Editing a nanobody against a recombinase zinc beta ribbon protein

The target is a recombinase zinc beta ribbon domain-containing protein from Bacillota, possibly just one domain of it: MSLLKGLIYCSKCGKKHKFKKRAKKHTYVCSTYDNYGANHCSRNQINEDEVLWLISGHFNIFEDEIDRSFIQDNISKIIGNPESEEVKVIYKNGEESIYSSSLIIR

The starting nanobody, numbered sequentially along its chain: QVQLVETGGGLVQPGGSLKLSCAASGSDIRFYAMGWYRQAPGKQRELVATMRSPSNIDSEDSVKGRFTISRDNAKNTVYLQMNSLKPEDTAVYYCNAIRLGSGVTEYWGQGTQVTVSS

The predicted pose of the binder on its target:
């Protein structure tokens, strides 16, 4: 099940991300890029496991405790910036978490 | 503050094995991407293996099939099983922990020496 479906927006074009499943990996890509290609927007790929890792750290809970109900109850939206490579999670209580894919060491 | 203490290093013959341990305190290792790095004399520190979760493990090509990262959550400890050791594996091995939040939080251990010589 795609835990973050409908919650992720591209900061470049303002459109939602589409869910893409590849083997075990859940990813989300800008719908403008996916529909119309690189001349219209950036791929702006966001990995579900990295967002869940950020949320886990924010709430001090383990990733396997995060299900769709938890996401719907606590997450307002997620914004991916393809130019800065930053991902911002906006929580329903008004708090925010930010990570950059360039700061993640494999 | 998280503290990381590596143990298990030593002198071993080529073809031998060692198991390194990284005991963490101050936080639960499940919130961290845990990793092993190594630094040989005169070289830059290089990544050996990382584990974000049991299903998210990566290692450098030069150690694939020989080194295995694992963890014991109850002991708050990460391991590096090192098999088929070669002289070029000689280095100080460091444990690393990275956590995402409002920024990137990173901790390092002091290292443990591994020497592989005939």
């Amino acid at each position: 099940m795609s835990l973050l479906k409908g919650l992720i927006y591209c900061s470049k074009c303002g459109k939602k991300h589409k869910f893409k499943k590849r083997a075990k990996k859940h990813t989300y890509v800008c719908s403008t890029y996916d529909n119309y290609g690189a001349n219209h927007c950036s791929r702006n790929q966001i990995n579900e496991d990295e967002v869940l890792w950020l949320i886990s750290g924010h709430f001090n809970i383990f990733e396997d405790e995060i299900d769709r109900s938890f996401i719907q109850d606590n997450i307002s939206k997620i914004i991916g910036n393809p130019e800065s490579e930053e991902v911002k999670v906006i929580y329903k209580n008004g708090e925010e978490s930010i990570y950059s894919s360039s700061l993640i060491i494999r | 503050q998280v503290q990381l203490v590596e143990t298990g290093g030593g002198l071993v013959q080529p073809g031998g094995s060692l198991k390194l341990s990284c005991a963490a305190s101050g936080s639960d290792i499940r919130f961290y991407a845990m990793g092993w790095y190594r630094q040989a004399p005169g070289k830059q520190r290089e990544l050996v293996a990382t584990m974000r979760s049991p299903s998210n493990i990566d290692s450098e090509d030069s150690v694939k099939g020989r080194f295995t990262i694992s963890r014991d959550n109850a002991k708050n400890t990460v391991y590096l099983q090192m098999n088929s050791l070669k002289p070029e594996d000689t280095a100080v091995y460091y444990c690393n922990a990275i956590r995402l939040g409002s920024g990137v939080t990173e901790y390092w251990g002091q290292g443990t020496q591994v020497t592989v010589s005939s």

All structures and outcomes here are computed predictions, with nothing measured in a lab.

Trial 1. What follows from changing the binder's R to V at position 52 and G to R at position 101? In CDR2, R52 lies against target W53, hydrogen-bonds to the D49 backbone and forms a salt bridge with E63. In CDR3, G101 grazes target L54 and I98.

Result: The prediction is about level, so the starting design remains the running best. V52 rests against target E50 and W53, and R101 against G57 and N60. These contacts may offset the lost polar bonds.

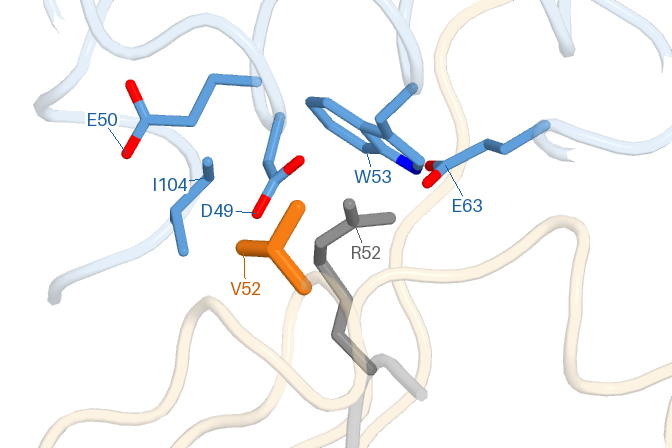
R to V at position 52 near target D49, E50, W53 and E63, with the old side chain gray, the new one orange and target residues blue. These views use one predicted model apiece and draw its polar contacts as dashes; the text counts only contacts that most of the models share.

Trial 2. What about R to L at position 52 alone, replacing the same arginine beside target D49, W53 and E63?

Result: Again there is little predicted change, and the edit is dropped. L52 contacts target E50 and W53. At this stage, nonpolar packing seems a fair substitute for the arginine's bonds.

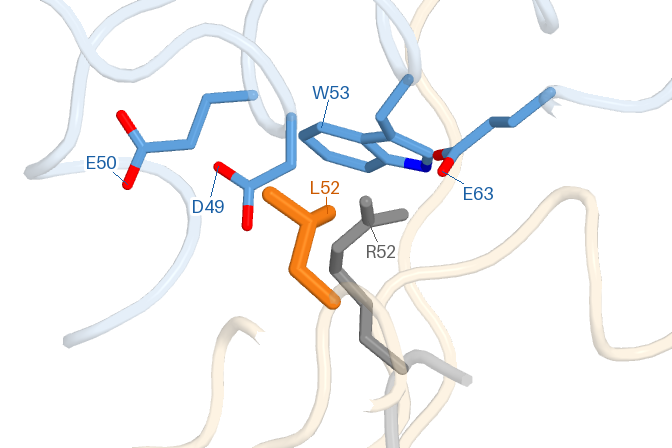
R to L at position 52, with target D49, E50, W53 and E63.

Trial 3. How does R to I at position 99 fare? This CDR3 arginine hydrogen-bonds to target N60 and the backbone of G57.

Result: It comes out behind in the prediction, with no dependable placement on the target. Isoleucine's side chain cannot donate hydrogen bonds, which probably explains the decline.

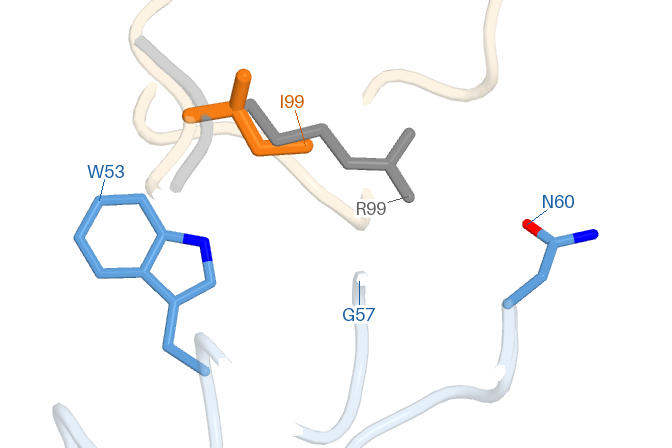
R to I at position 99, with target W53, G57 and N60.

Trial 4. What does R to I at position 30 do? The CDR1 arginine leans on target F62.

Result: The edit is predicted to boost binding and enters the running best. I30 still meets target F62, a reasonable partner for a hydrophobic side chain. The gain may lie elsewhere, however: binder A33 now reaches target I104, and framework Y37 contacts target R106 and hydrogen-bonds to its backbone.

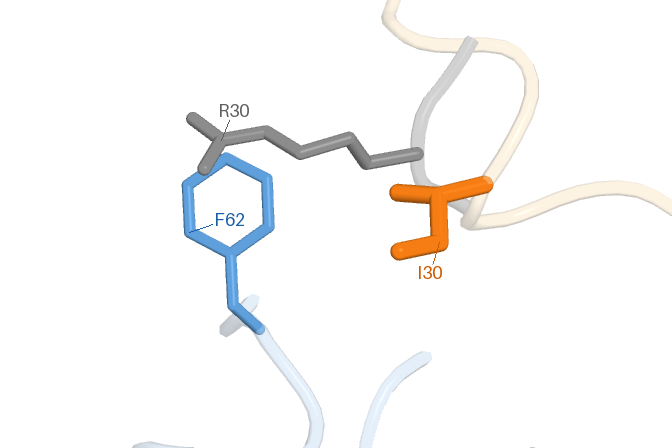
R to I at position 30, with target F62.

Trial 5. What happens with S to D at position 55 and R to Y at position 99? In CDR2, S55 only brushes target K25 and D49, while binder R99 lies along target G57 and hydrogen-bonds to N60.

Result: The pair scores far below the running best, and its binding position is uncertain. Tyrosine may lack arginine's flexible reach, and aspartate could repel target D49, but the two effects cannot be separated.

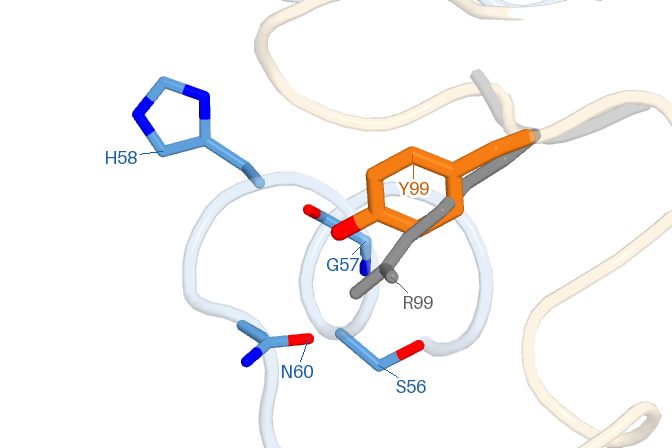
R to Y at position 99, overlaid on the earlier pose, with target S56, G57, H58 and N60.

Trial 6. How do D to G at position 58 and E to V at position 106 compare? D58, in CDR2, skims target I105. E106, in CDR3, presses against target R106 in a salt bridge.

Result: Predicted binding falls sharply, and no reliable complex emerges. Valine cannot keep the charge pairing, a plausible cause, though glycine might also loosen CDR2.

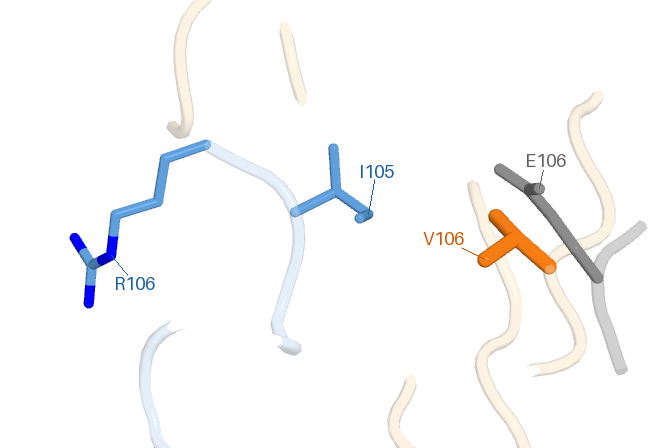
E to V at position 106, with target I105 and R106.

Trial 7. What comes of N to L at position 96 with G to I at position 101? Binder N96, at the base of CDR3, has marginal contact with target R106, and the G101 backbone hydrogen-bonds to target S97.

Result: The variant lands far behind in the prediction, without a trustworthy pose. Either edit could disturb the loop's shape. Bulk alone is an incomplete explanation, since R101 was tolerated in trial 1.

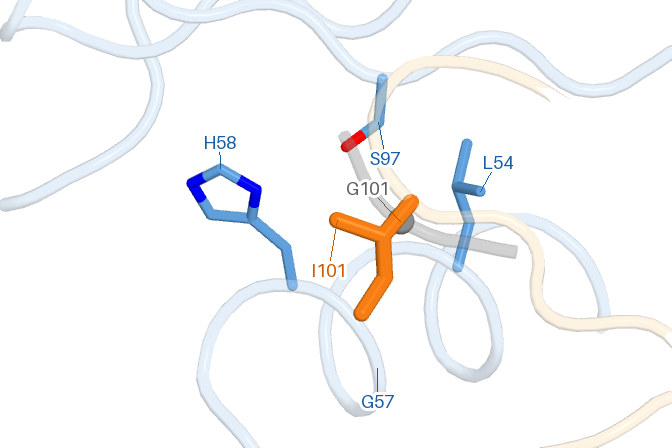
G to I at position 101, with target L54, G57, H58 and S97.

Trial 8. What is the effect of A to R at position 33 and D to L at position 58? A33, in CDR1, nestles against target W53 and I104, while binder D58 just reaches target I105.

Result: Together they are predicted to diminish binding greatly, leaving the docking unresolved. A long, charged arginine probably fits poorly in alanine's hydrophobic niche, although L58 may share the blame.

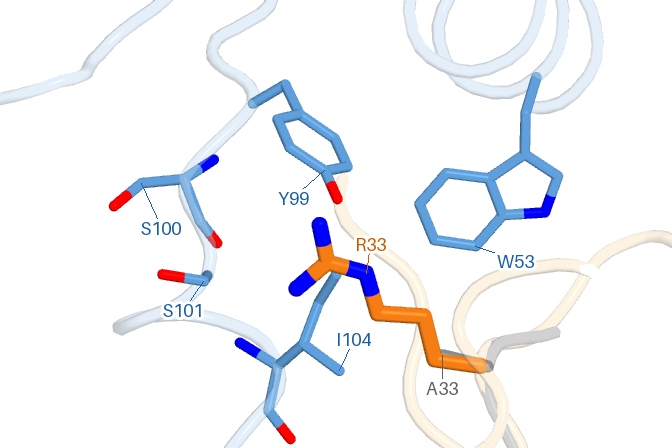
A to R at position 33, overlaid on the earlier pose, with target W53, Y99 and I104.

Trial 9. Taken alone, what does N to Y at position 96 do to a binder residue that only grazes target R106?

Result: It scores far below the running best, with no convincing arrangement of the chains. So faint a contact does not explain this. The ring may crowd the base of CDR3.

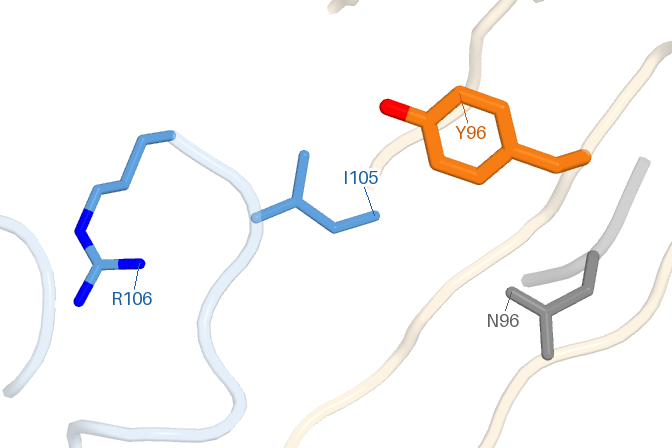
N to Y at position 96, with target I105 and R106.

Trial 10. What if the binder takes R to S at position 99 and G to S at position 101? R99 contacts target G57 and hydrogen-bonds to N60, and the G101 backbone bonds to target S97.

Result: The prediction puts this far behind and cannot place it reliably. Serine is probably too short to replace R99, consistent with trial 3, while the effect of S101 is not isolated.

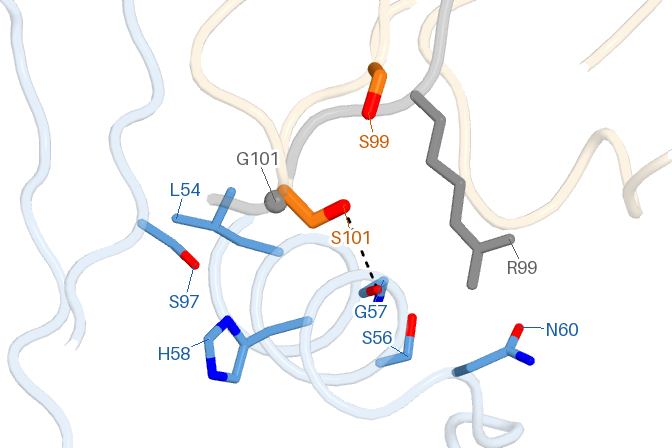
R to S at position 99 and G to S at position 101, with target G57, H58, N60 and S97.

Trial 11. How does L to W at position 100 turn out? This CDR3 leucine sits among target W53, Y99, L103 and I104.

Result: The edit is predicted to diminish binding. W100 keeps target W53, Y99 and L103 and adds I98, but loses I104. Binder A33 also loses target I104, and binder Y37 lets go of target R106. The double ring may be large enough to push that part of the target away.

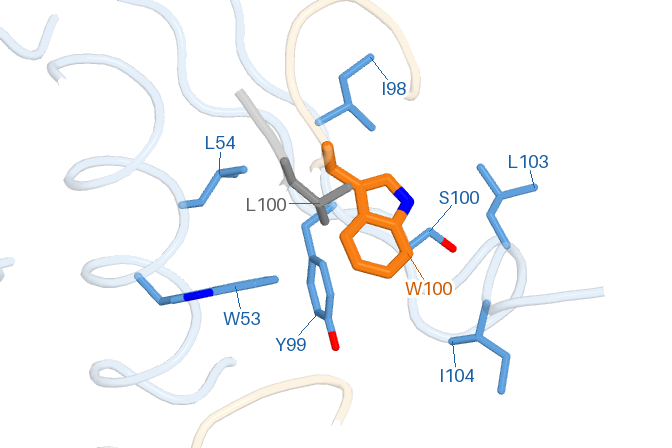
L to W at position 100, with target W53, I98, Y99, L103 and I104.

Trial 12. What about D to P at position 58, where the binder's aspartate has only glancing contact with target I105?

Result: This comes out far behind in the prediction, with its pose in doubt. The contacts offer little explanation, but proline restricts the backbone and lacks an amide hydrogen, so it may distort CDR2.

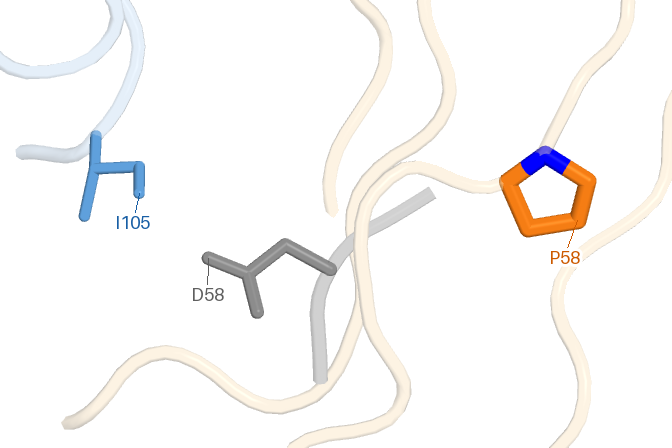
D to P at position 58, overlaid on the earlier pose, with target I105.

Trial 13. Where do N to E at position 56 and L to Y at position 100 lead? N56, in CDR2, brushes target E50, and binder L100 contacts target W53, Y99, L103 and I104.

Result: They lead to a large predicted drop and no credible docking. Glutamate may repel target E50, and tyrosine's hydroxyl may suit the hydrophobic patch poorly. Either could be responsible.

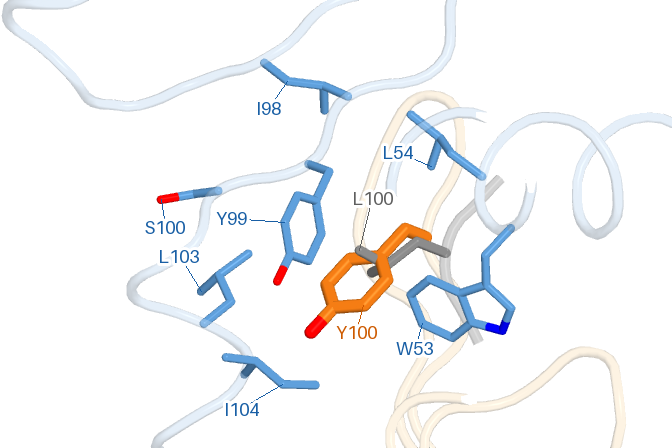
L to Y at position 100, with target W53, Y99, L103 and I104.

Trial 14. How does CDR1 respond to D to S at position 28 and A to T at position 33? D28 skims target F62, while A33 fits against target W53 and I104.

Result: The variant scores far below the running best and has no well-defined pose. As in trial 8, position 33 may lack room for a larger residue, but neither trial changes it alone.

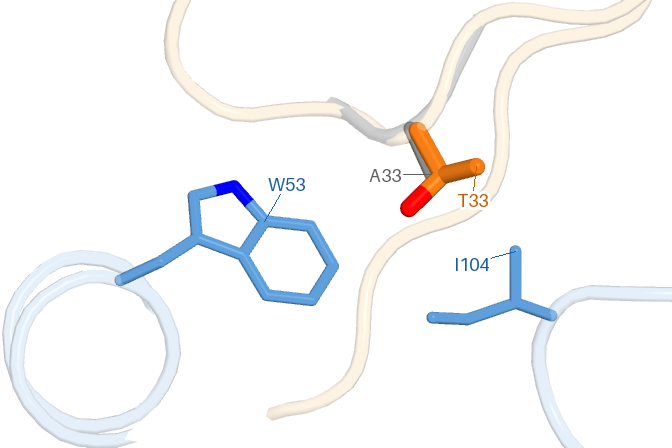
A to T at position 33, overlaid on the earlier pose, with target W53 and I104.

Trial 15. What happens with L to F at position 100 and G to S at position 101? Binder L100 rests among target W53, Y99, L103 and I104, and the G101 backbone bonds to target S97.

Result: The pair comes out ahead in the prediction, and both edits carry forward. F100 keeps all four partners, adds target L54 and bonds through its backbone to target S97. S101 hydrogen-bonds to target H58. Framework L47 gains a backbone bond with target R106 as binder Y37 loses its own. Phenylalanine plausibly fills the patch without tryptophan's bulk or tyrosine's hydroxyl, though neither edit can take sole credit.

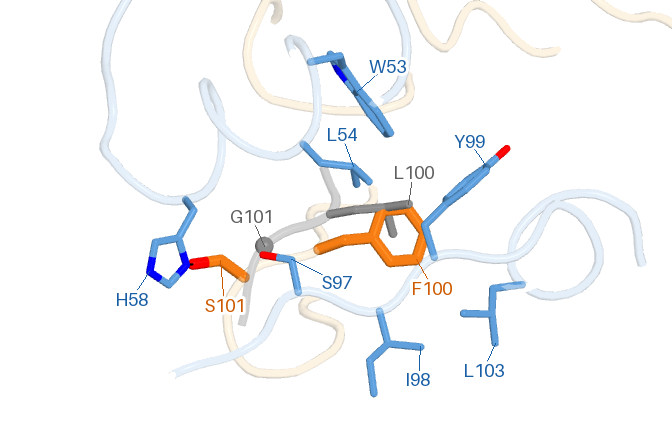
L to F at position 100 and G to S at position 101, with target W53, L54, H58, S97, Y99 and L103.

Trial 16. What does I to R at position 30 do now, restoring the binder's original residue where isoleucine contacts target F62?

Result: It scores above the running best and is kept. R30 retains target F62 and adds a hydrogen bond from its own backbone to target W53, while binder D28 settles against F62. Given trial 4, the preference here seems to depend on the rest of the interface, perhaps on the altered CDR3.

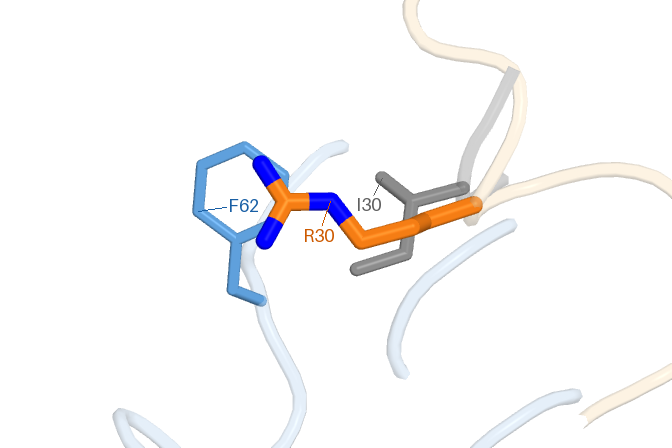
I to R at position 30, with target F62.

Trial 17. What follows from F to Y at position 100 and S to T at position 101? Binder F100 contacts target W53, L54, I98, Y99, L103 and I104, and S101 hydrogen-bonds to target H58.

Result: These small edits are predicted to diminish binding greatly. Y100 keeps target W53 and Y99 and bonds to the L103 backbone, but sheds the other packing. T101 loses target H58 and merely grazes E96, S97 and I98. Binder A33, Y37 and L47 lose contacts too, suggesting that the added hydroxyl, the added methyl or both unsettle a close fit.

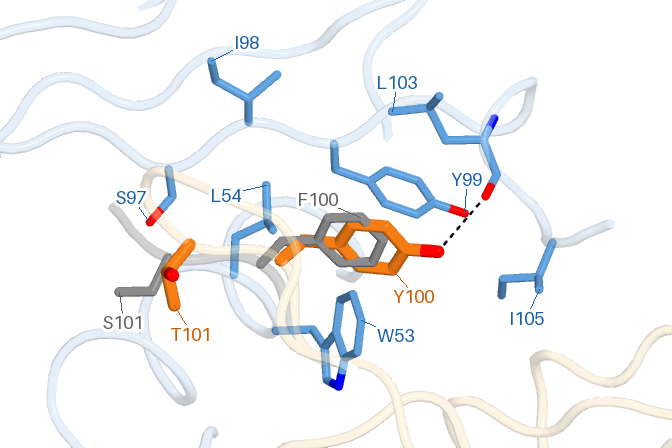
F to Y at position 100 and S to T at position 101, with target W53, L54, S97, Y99 and L103.

Trial 18. How does R to L at position 52 fare in this setting? Binder R52 now forms a salt bridge with target E50, lies against W53 and Y99, and hydrogen-bonds to Y99.

Result: Unlike in trial 2, it comes out behind in the prediction. L52 touches all three residues but makes neither polar bond. Binder S55 and N56 gain hydrogen bonds, but those from binder R30 to target W53 and binder S101 to target H58 vanish. Arginine seems to matter more in this rearranged interface.

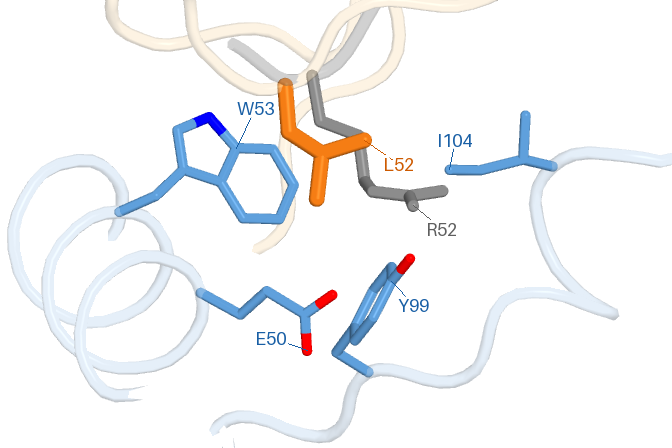
R to L at position 52, with target E50, W53, Y99 and I104.

Trial 19. What comes of F to W at position 31 and D to E at position 58? In CDR1, F31 lies across target S56, G57, N60, I61 and F62. Binder D58 only brushes target I105.

Result: The pair is predicted to boost binding and becomes the running best. W31 contacts target G57, N60 and F62 and hydrogen-bonds to the I61 backbone, probably through a ring NH that phenylalanine lacks. The longer E58 rests against target I105. Binder R52 loses its salt bridge and W53 contact but adds a backbone bond to target Y99, while binder S53 bonds to target E50. Either edit may drive the gain.

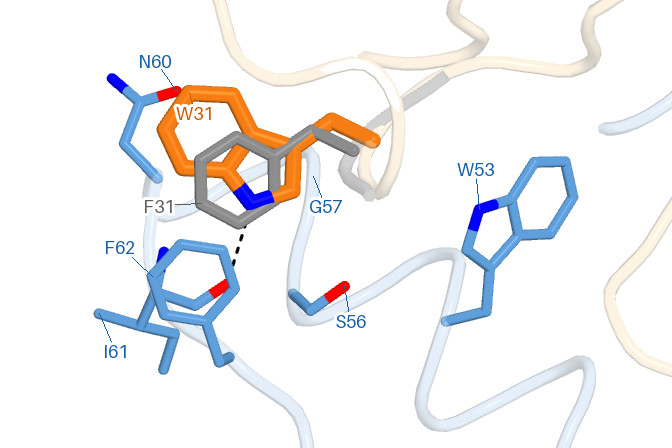
F to W at position 31, with target G57, N60, I61 and F62.

This design is the best overall. It has a confidently modelled interface and scores far above the start, from which it differs by W31, E58, F100 and S101.

Its sequence is: QVQLVETGGGLVQPGGSLKLSCAASGSDIRWYAMGWYRQAPGKQRELVATMRSPSNIESEDSVKGRFTISRDNAKNTVYLQMNSLKPEDTAVYYCNAIRFSSGVTEYWGQGTQVTVSS

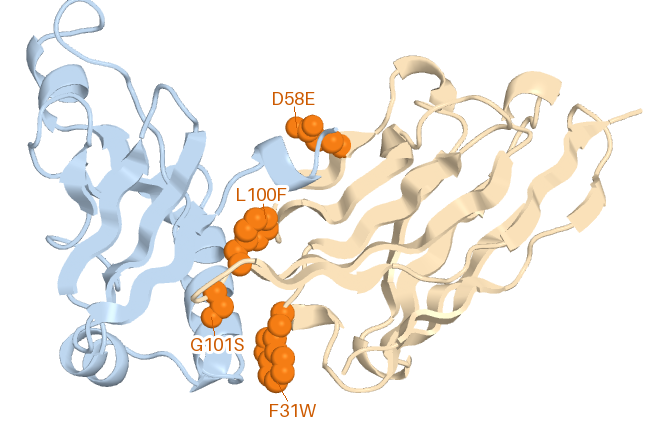
The final complex, with the target pale blue, the binder pale orange and side chains that differ from the start as orange spheres.

For this target, the predictions favor hydrophobic packing surrounded by hydrogen bonds. Binder position 100 suits phenylalanine, against target I98, Y99, L103 and I104, and position 33 appears to need a small residue beside target W53 and I104. Binder D28, R30 and an aromatic at 31, tryptophan in the best design, cover target F62.

Around that core, the predictions favor binder R99 bonding to target G57 and N60, S101 to target H58, and R52 to target Y99. Small polar residues at binder 53, 55 and 56 meet target D49 and E50, while binder E58 lies against target I105 and binder E106 pairs with target R106.

On single-edit evidence, the predictions advise against I99, W100, Y96 and P58 in the binder, and against L52 in the later interface. Paired edits also cast doubt on Y100, larger residues at 33, branched residues at 101, acids at 55 or 56, and removing the charge at 106.